Biochemist: The target is a DUF4920 domain-containing protein from a Xanthomonadales bacterium.

Target sequence: MFGAMLLEEGTPLSLGELVENNDKYQDEEVLLATRIAKVCQKKGCFFVAQEGANTARVTFKDYGFFIPTDSGGKDVVLLGTFSRKSVSKEEAEHYAADLGETAPANPEQFEYSIVASAVKIPRG

Starting minibinder: GIRVIEEGDDDNWILIISFEDEGEDITVIIDAEDGEIVFQIIVEDDDDYIYHPLDPDKIEVESPDDFLESEEFREFLEEVLREVRRIRRALRRQ

Predicted complex (target, then binder):
């Protein structure tokens, strides 16, 4: 019963649905339709997905691929493994620096994270 | 087709492998910089680009010449094709 039923659902989740039901999707591979808000300025090594107030940091499995640094604002479909995970102060500082931002003095202790297996990015 | 684009030394090279599957053009880029290997798979059809990661810990590439002669090369291509097909099914429907 497993696997085949999950693959048959085919309809991407929204980020809002994912966050609202985060305990259900913990460590699950999900198909997500979202918008790229910010891209790592060095090599596009991660991006921030955003829908309203909801955000998730999207990283790439085992450094397998990078996205163009000018991909901000594009609507994408991605396949990846979702988790809500702890973020250390040091990690938060590194992420902010990679985005060209200043880390908050008391950052949140967790974030929503997606390790992407694939990102479908429109050509134009 | 197979191209070796840069042969600076054993630690710095690029290998590009291109082929077609089910109407999609698949390009695999294997990039060694200072001995570190990065894999990238780009799948193109008429309208979209799809970026597929490949798990680099499962593929050992020490030099392009040795890799192209190896059984590992054939196994690598089969794994790429399996992963491309898995992701294609997930992105298009089931």
């Amino acid at each position: 019963m497993f696997g085949a039923m999950l693959l048959e659902e085919g309809t991407p989740l929204s980020l809002g649905e994912l966050v609202e039901n985060n305990d259900k999707y913990q460590d699950e591979e999900v198909l997500l339709a979202t918008r790229i808000a910010k891209v790592c300025q060095k090599k596009g090594c991660f991006f921030v997905a955003q829908e309203g107030a909801n955000t998730a940091r999207v990283t790439f499995k085992d450094y397998g691929f990078f996205i163009p640094t000018d991909s901000g604002g594009k609507d994408v479909v991605l396949l990846g493994t979702f988790s809500r995970k702890s973020v250390s102060k040091e990690e938060a500082e590194h992420y902010a620096a990679d985005l060209g931002e200043t880390a908050p003095a008391n950052p949140e202790q967790f974030e929503y994270s997606i390790v992407a297996s694939a990102v479908k990015i429109p050509r134009g | 087709g197979i191209r070796v684009i840069e042969e600076g030394d054993d630690d710095n090279w690029i290998l590009i492998i291109s082929f077609e599957d089910e109407g999609e053009d698949i390009t695999v880029i294997i990039d060694a910089e200072d001995g570190e290997i990065v894999f990238q798979i780009i799948v193109e059809d008429d309208d979209d680009y799809i970026y597929h990661p490949l798990d680099p810990d499962k593929i050992e590439v020490e030099s392009p010449d040795d890799f192209l002669e190896s059984e590992e090369f054939r196994e690598f291509l089969e794994e790429v094709l399996r992963e491309v097909r898995r992701i294609r099914r997930a992105l298009r429907r089931q």

The structures and outcomes here are all computed predictions, with no binding measurements behind them.

The first trial is D45Y, in the binder's third strand. What does the aspartate touch?

Structural biologist: That is unknown, since the starting design has no reliable placement on the target. The mutation is predicted to weaken binding. The variant is also unplaced, so contacts offer no explanation.

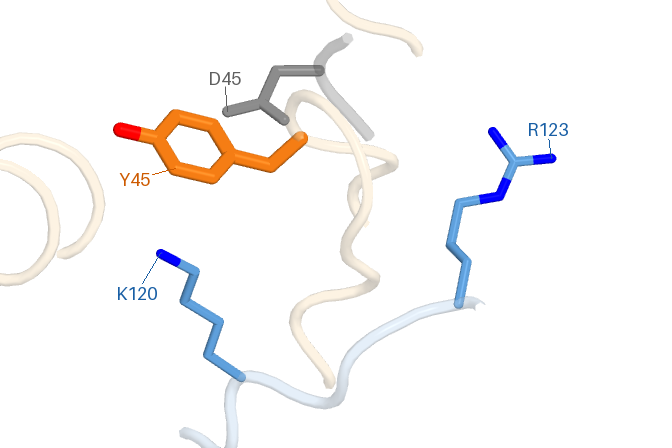
D45Y near target K120 and R123, with the old side chain gray, the new one orange and target residues blue. The close-ups each come from a single predicted structure, whose polar contacts are dashed; some don't hold up in repeat predictions, and the text doesn't count them.

Biochemist: What about E33I+E44Y+Y49F, in strands two, three and four?

Structural biologist: Again, the old residues have no assignable partners. Computed binding goes down, and the docking remains too uncertain to say why. The starting design stays the incumbent, the best so far.

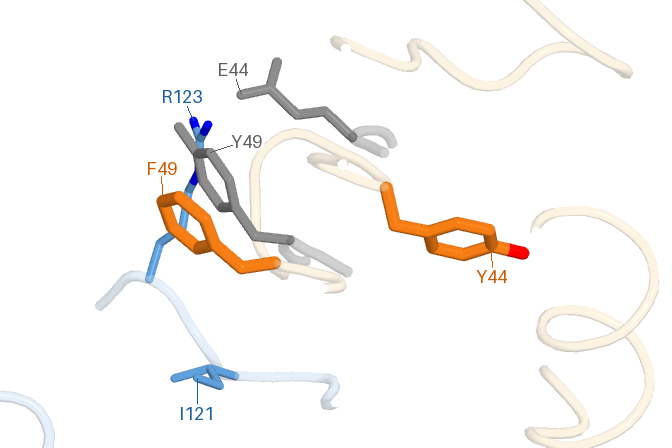
Y49F and E44Y with target I121 and R123.

Biochemist: And Y49N alone, at that same unplaced tyrosine?

Structural biologist: It is predicted to bind far better and becomes the incumbent. A definite pose appears: N49 makes a backbone-to-backbone hydrogen bond with target I121, and both hydrogen-bonds to and rests against target R123. A small polar side chain may let the two strands pair where a bulky ring does not.

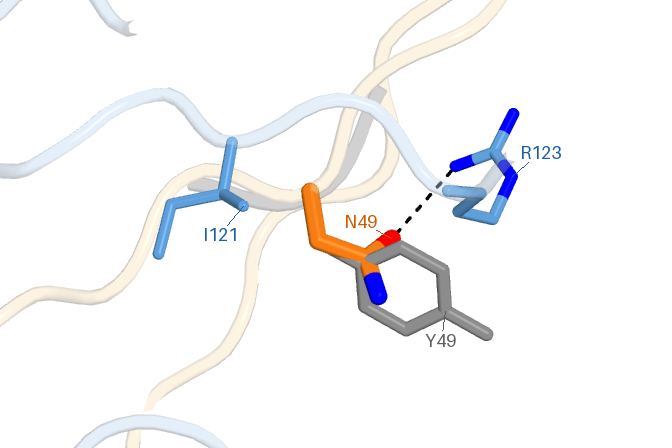
Y49N with target I121 and R123.

Biochemist: Next is L91R+Q94E, in the binder's helix and tail.

Structural biologist: L91 lies against target K120, while Q94 has no persistent partner. Computed binding drops sharply. The binder docks differently, with neither new residue holding the target. Arginine beside a lysine could be repulsive, though the mutations are not tested separately.

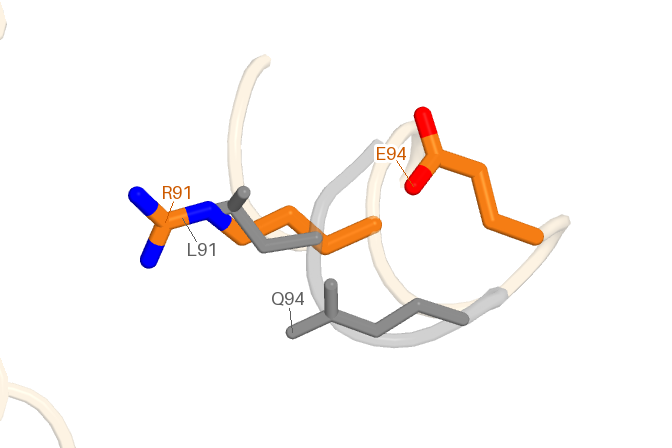
L91R and Q94E, with the old binder laid onto the new pose and no target residue near enough to draw.

Biochemist: How does E83W+Q94V fare?

Structural biologist: E83, in the helix, grazes target S117, and Q94 is free. The pair is predicted to weaken binding. V94 reaches target P12 and V77, but W83 finds no partner and binder I87 loses target S117. Perhaps the large indole unsettles the helix, outweighing the tail's new contacts.

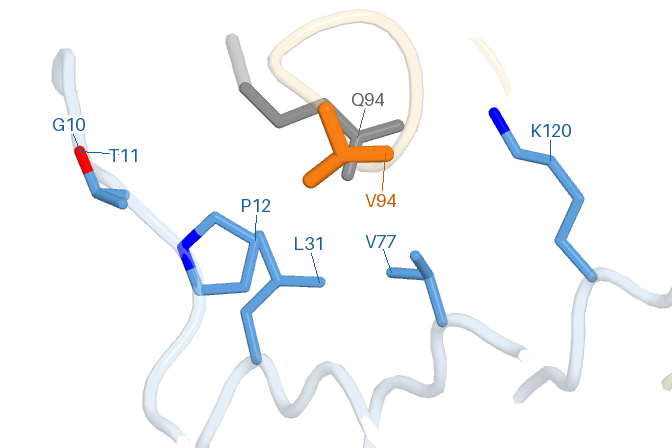
Q94V with target P12, V77 and nearby residues.

Biochemist: And D45Y again, now as D45Y+R86Q?

Structural biologist: In the incumbent, D45's backbone hydrogen-bonds to target R123, and R86, in the helix, forms a salt bridge with target E29. This variant is predicted to bind much worse, and its placement becomes uncertain. Losing the charge pair may contribute, but so may the tyrosine.

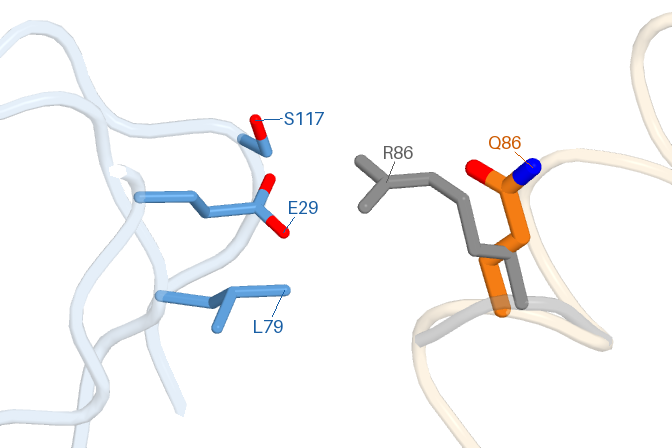
R86Q with target E29, L79 and S117, the variant laid onto the earlier pose.

Biochemist: What does I87V do? It removes just one methyl group.

Structural biologist: I87 sits against target L79, S117 and A118. Computed binding goes down. Valine keeps none of those contacts, the pose shifts, and binder D46 and D48 lose their hold on target P122 and R123. In this arrangement, the helix seems to need isoleucine's reach.

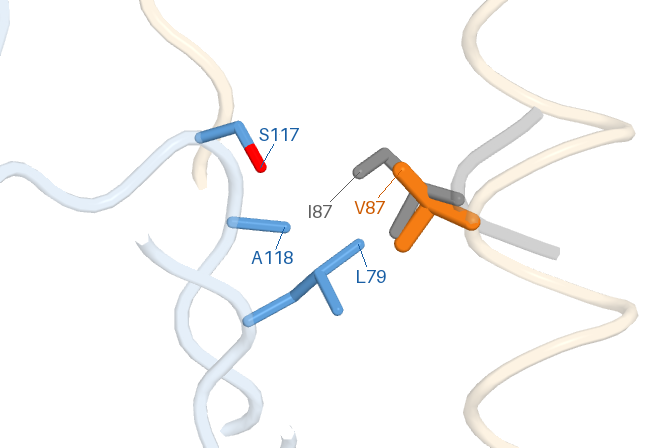
I87V with target L79, S117 and A118.

Biochemist: Then comes D55H+R86I.

Structural biologist: D55, in a loop, only brushes target D62, while R86 bridges to target E29. The combination is predicted to weaken binding greatly. The binder adopts another pose, where neither new residue engages. As with R86Q, the salt bridge is gone, but again a second mutation clouds the cause.

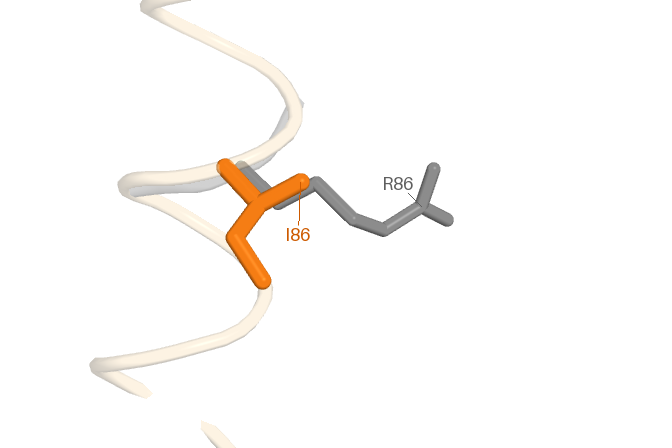
R86I, with the old binder laid onto the new pose and no target residue near enough to draw.

Biochemist: What happens with E44Y+D45E+E83Q?

Structural biologist: E44 skims target R123, D45's backbone bonds to that arginine, and E83 skims target S117. Computed binding falls steeply. No dependable pose remains, so I cannot trace the loss to any one mutation.

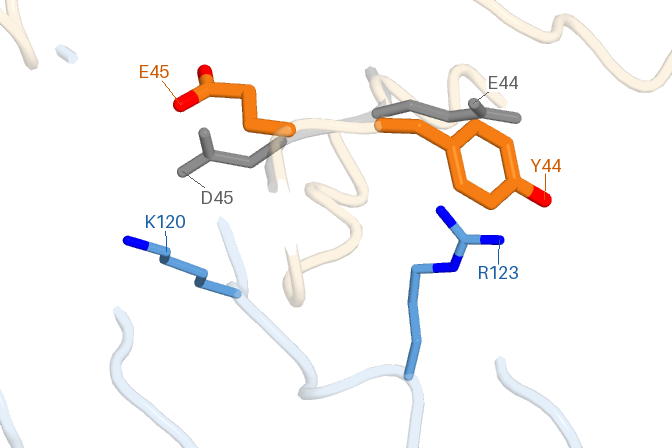
D45E and E44Y with target K120 and R123.

Biochemist: Now H52T+P53Y+E83R, two in strand four and one in the helix.

Structural biologist: H52 lightly contacts target F65, S117 and A118; P53 rests on target F60, F65 and S117; E83 grazes S117. The trio is predicted to strengthen binding and becomes the incumbent.

T52 and R83 both hydrogen-bond to the backbone of target S117, and T52 also meets target A118. Y53 lies along target K61, G64 and F65 and hydrogen-bonds to D62. Binder L91 gains contacts, although R86 loses its salt bridge and I87 loses target L79 and S117. The added hydrogen bonds and aromatic surface probably compensate, with the credit shared.

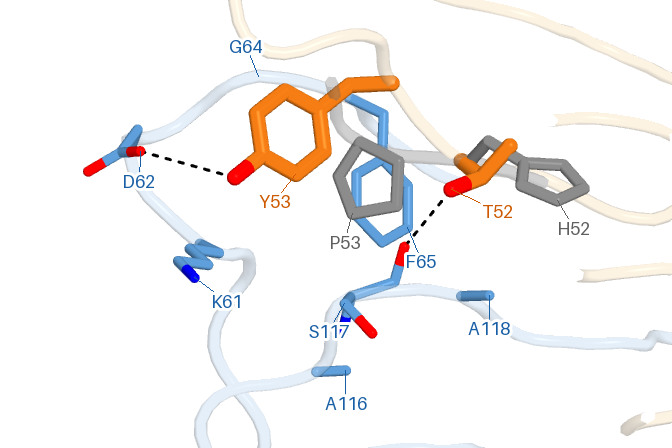
P53Y and H52T with target K61, D62, G64, F65, S117 and A118.

Biochemist: What of D48Y+R93N?

Structural biologist: D48, in strand four, leans on target K120 and bonds through its backbone to target R123; R93, in the tail, has no lasting contact. Computed binding is essentially unchanged, so the incumbent stays. Y48 covers target K120, I121 and P122, and binder E44 gains a salt bridge to R123. However, hydrogen bonds from binder positions 48 and 53 disappear, so gains and losses may cancel.

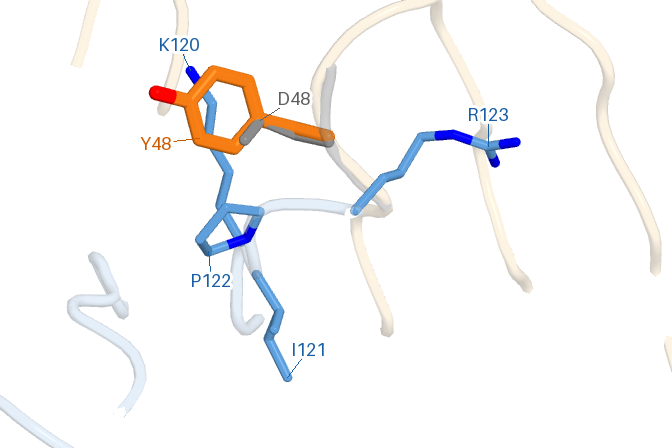
D48Y with target K120, I121, P122 and R123.

Biochemist: And I87M, a longer, more flexible side chain?

Structural biologist: I87 now touches only target A118. The methionine variant is predicted to bind worse. It reaches target L79 as well as A118, but binder Y53 loses its hydrogen bond to target D62. Extra reach may cost the fit elsewhere.

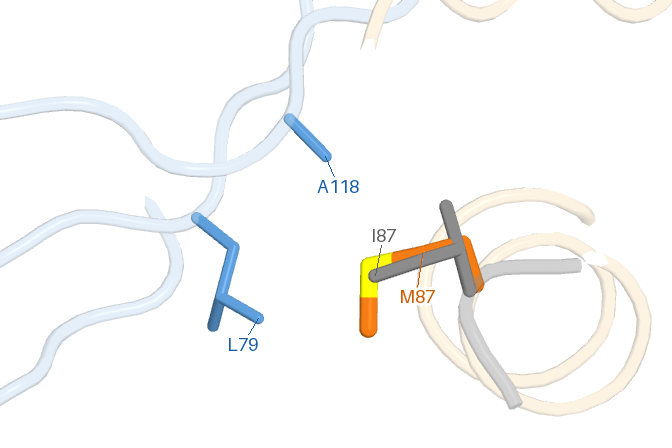
I87M with target L79 and A118.

Biochemist: What about I87V in company, as R86E+I87V?

Structural biologist: R86 has no regular partner in this incumbent, and I87 rests on target A118. Computed binding goes up, and both mutations carry forward. E86 stays unengaged, V87 keeps A118, and binder Y53 adds packing against target D62. These small changes hardly explain the gain. Valine alone lowered predicted binding earlier, so its effect may depend on the surrounding design, or E86 may be responsible.

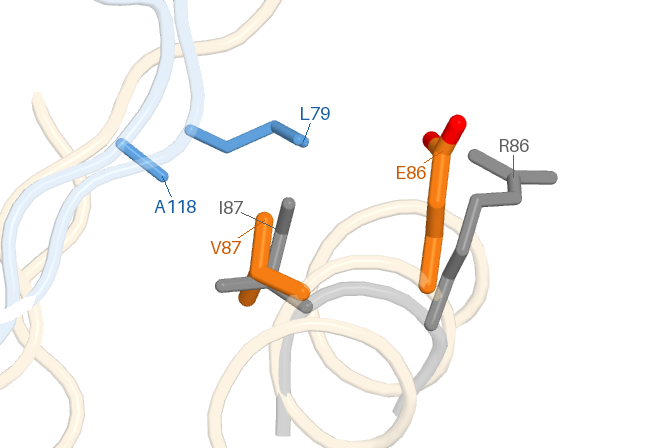
I87V and R86E with target L79 and A118.

Biochemist: Next, E44P+A90D+R93E.

Structural biologist: E44 brushes target R123, A90 in the helix brushes target L31 and L79, and R93 lies against target G10. The variant is predicted to bind about as well, leaving the incumbent in place. P44 and D90 stay marginal, and E93 lets go. Binder D45 trades its bond to target R123 for a salt bridge with target K120. The mutated sites seem peripheral.

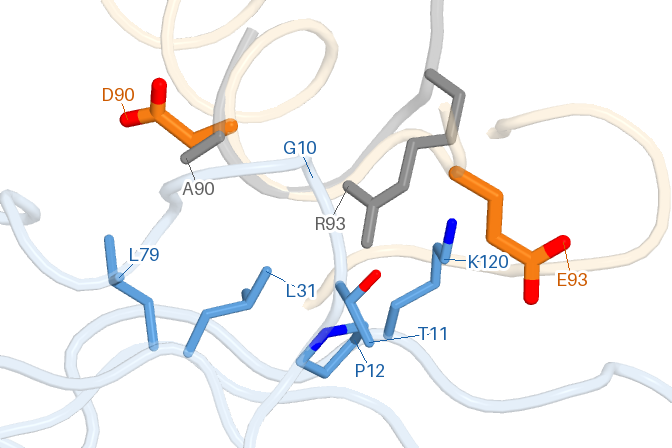
A90D and R93E with target G10, L31, L79 and nearby residues.

Biochemist: How about F39A+L91F?

Structural biologist: F39, in strand three, hardly meets target G64. L91 nestles against target V77, L78, A118 and K120, with a backbone hydrogen bond to K120. The pair is predicted to strengthen binding, giving a new incumbent. A39 remains marginal. F91 loses the hydrogen bond but adds target L31 and V119 to leucine's partners. The ring plausibly fills this hydrophobic patch better, though F39A could contribute.

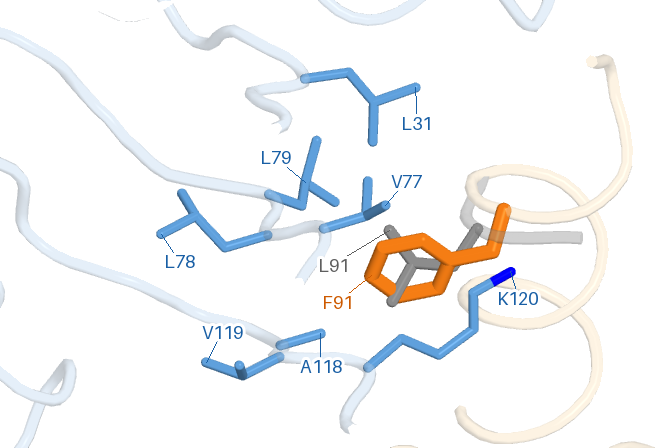
L91F with target L31, V77, L78, A118, V119 and K120.

Biochemist: And D46K+R83G+F91Y?

Structural biologist: D46, in a loop, bonds through its backbone to target R123, R83 bonds to target S117's backbone, and F91 occupies that patch. Computed binding goes down a long way. K46 keeps the backbone bond, but G83 only grazes target F2, and Y91 retains just target K120. A hydroxyl may suit the greasy patch poorly, while glycine gives up a hydrogen bond and tends to loosen helices.

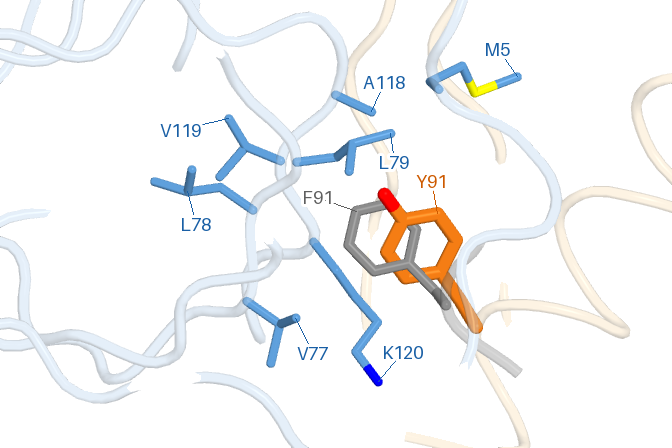
F91Y with target V77, L78, A118, V119 and K120.

Biochemist: What does F91W+Q94E do?

Structural biologist: F91 has its broad hydrophobic seat, while Q94 skims target E9, G10 and P12. The variant is predicted to bind far worse. W91 keeps target V77, A118 and K120 but loses L31, L78 and V119, suggesting that the indole is too big. E94 also puts a negative charge near target E9, which could add to the loss.

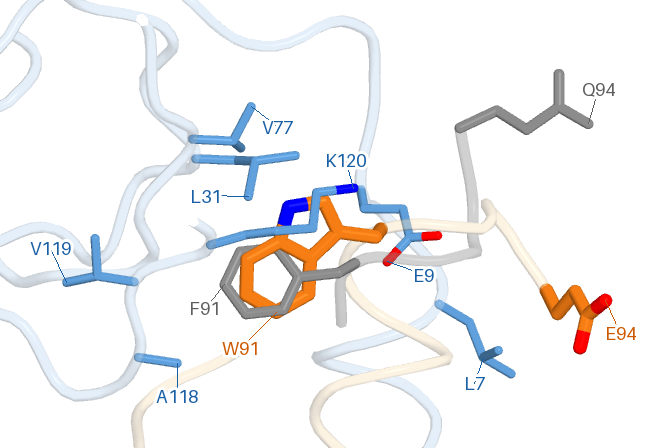
F91W and Q94E with target E9, L31, V77, A118 and K120.

Biochemist: And E44Y+Y51A?

Structural biologist: E44 just reaches target R123. Y51, in strand four, lies against target F65, I67, P68 and I121, and its backbone pairs with target V119. These mutations are predicted to weaken binding severely. Y44 stays marginal; A51 keeps the backbone pairing but otherwise touches only F65. Losing the ring's hydrophobic packing is the likely cause, although every variant with E44Y has lower computed binding.

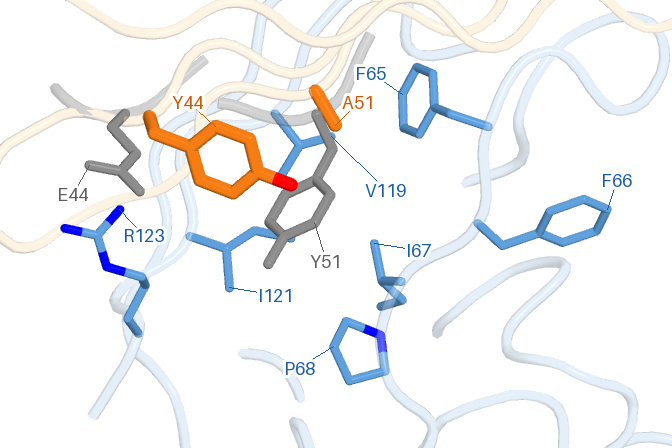
Y51A and E44Y with target F65, I67, P68, V119, I121 and R123.

Biochemist: Which design is best overall?

Structural biologist: The one carrying F39A+Y49N+H52T+P53Y+E83R+R86E+I87V+L91F. It is predicted to bind far better than the start, with a confidently modelled interface.

Final sequence: GIRVIEEGDDDNWILIISFEDEGEDITVIIDAEDGEIVAQIIVEDDDDNIYTYLDPDKIEVESPDDFLESEEFREFLEEVLRRVREVRRAFRRQ

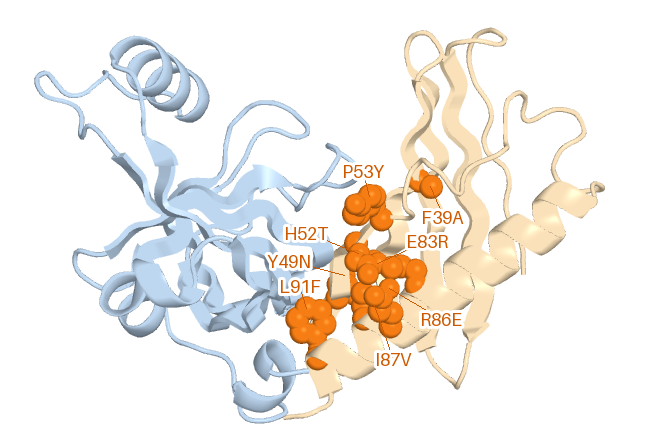
The final complex, with the target pale blue, the binder pale orange and side chains that differ from the start as orange spheres.

Biochemist: So what does this target want from a binder?

Structural biologist: The predictions favor a binder strand paired with the target's S117 to R123 stretch, through the backbones of binder positions 49 and 51. They favor small, polar asparagine at 49, the only mutation shown to help on its own. Tyrosine at 51 covers the hydrophobic surface around target F65, I67 and P68, and tyrosine at 53 engages the target's K61 to F65 loop. Threonine at 52 and arginine at 83 supply hydrogen bonds to target S117's backbone. Phenylalanine at 91 fits the patch around target L31, V77 and V119. At the edges, binder D31 pairs with target K43, and binder Q40 bonds to target F66's backbone, though neither is varied here.

The predictions argue against aromatic rings at 49, alanine at 51, glycine or tryptophan at 83, and arginine, tyrosine or tryptophan at 91, all judged from combined mutations. They also disfavor methionine at 87, where the choice between isoleucine and valine appears to depend on the rest of the design.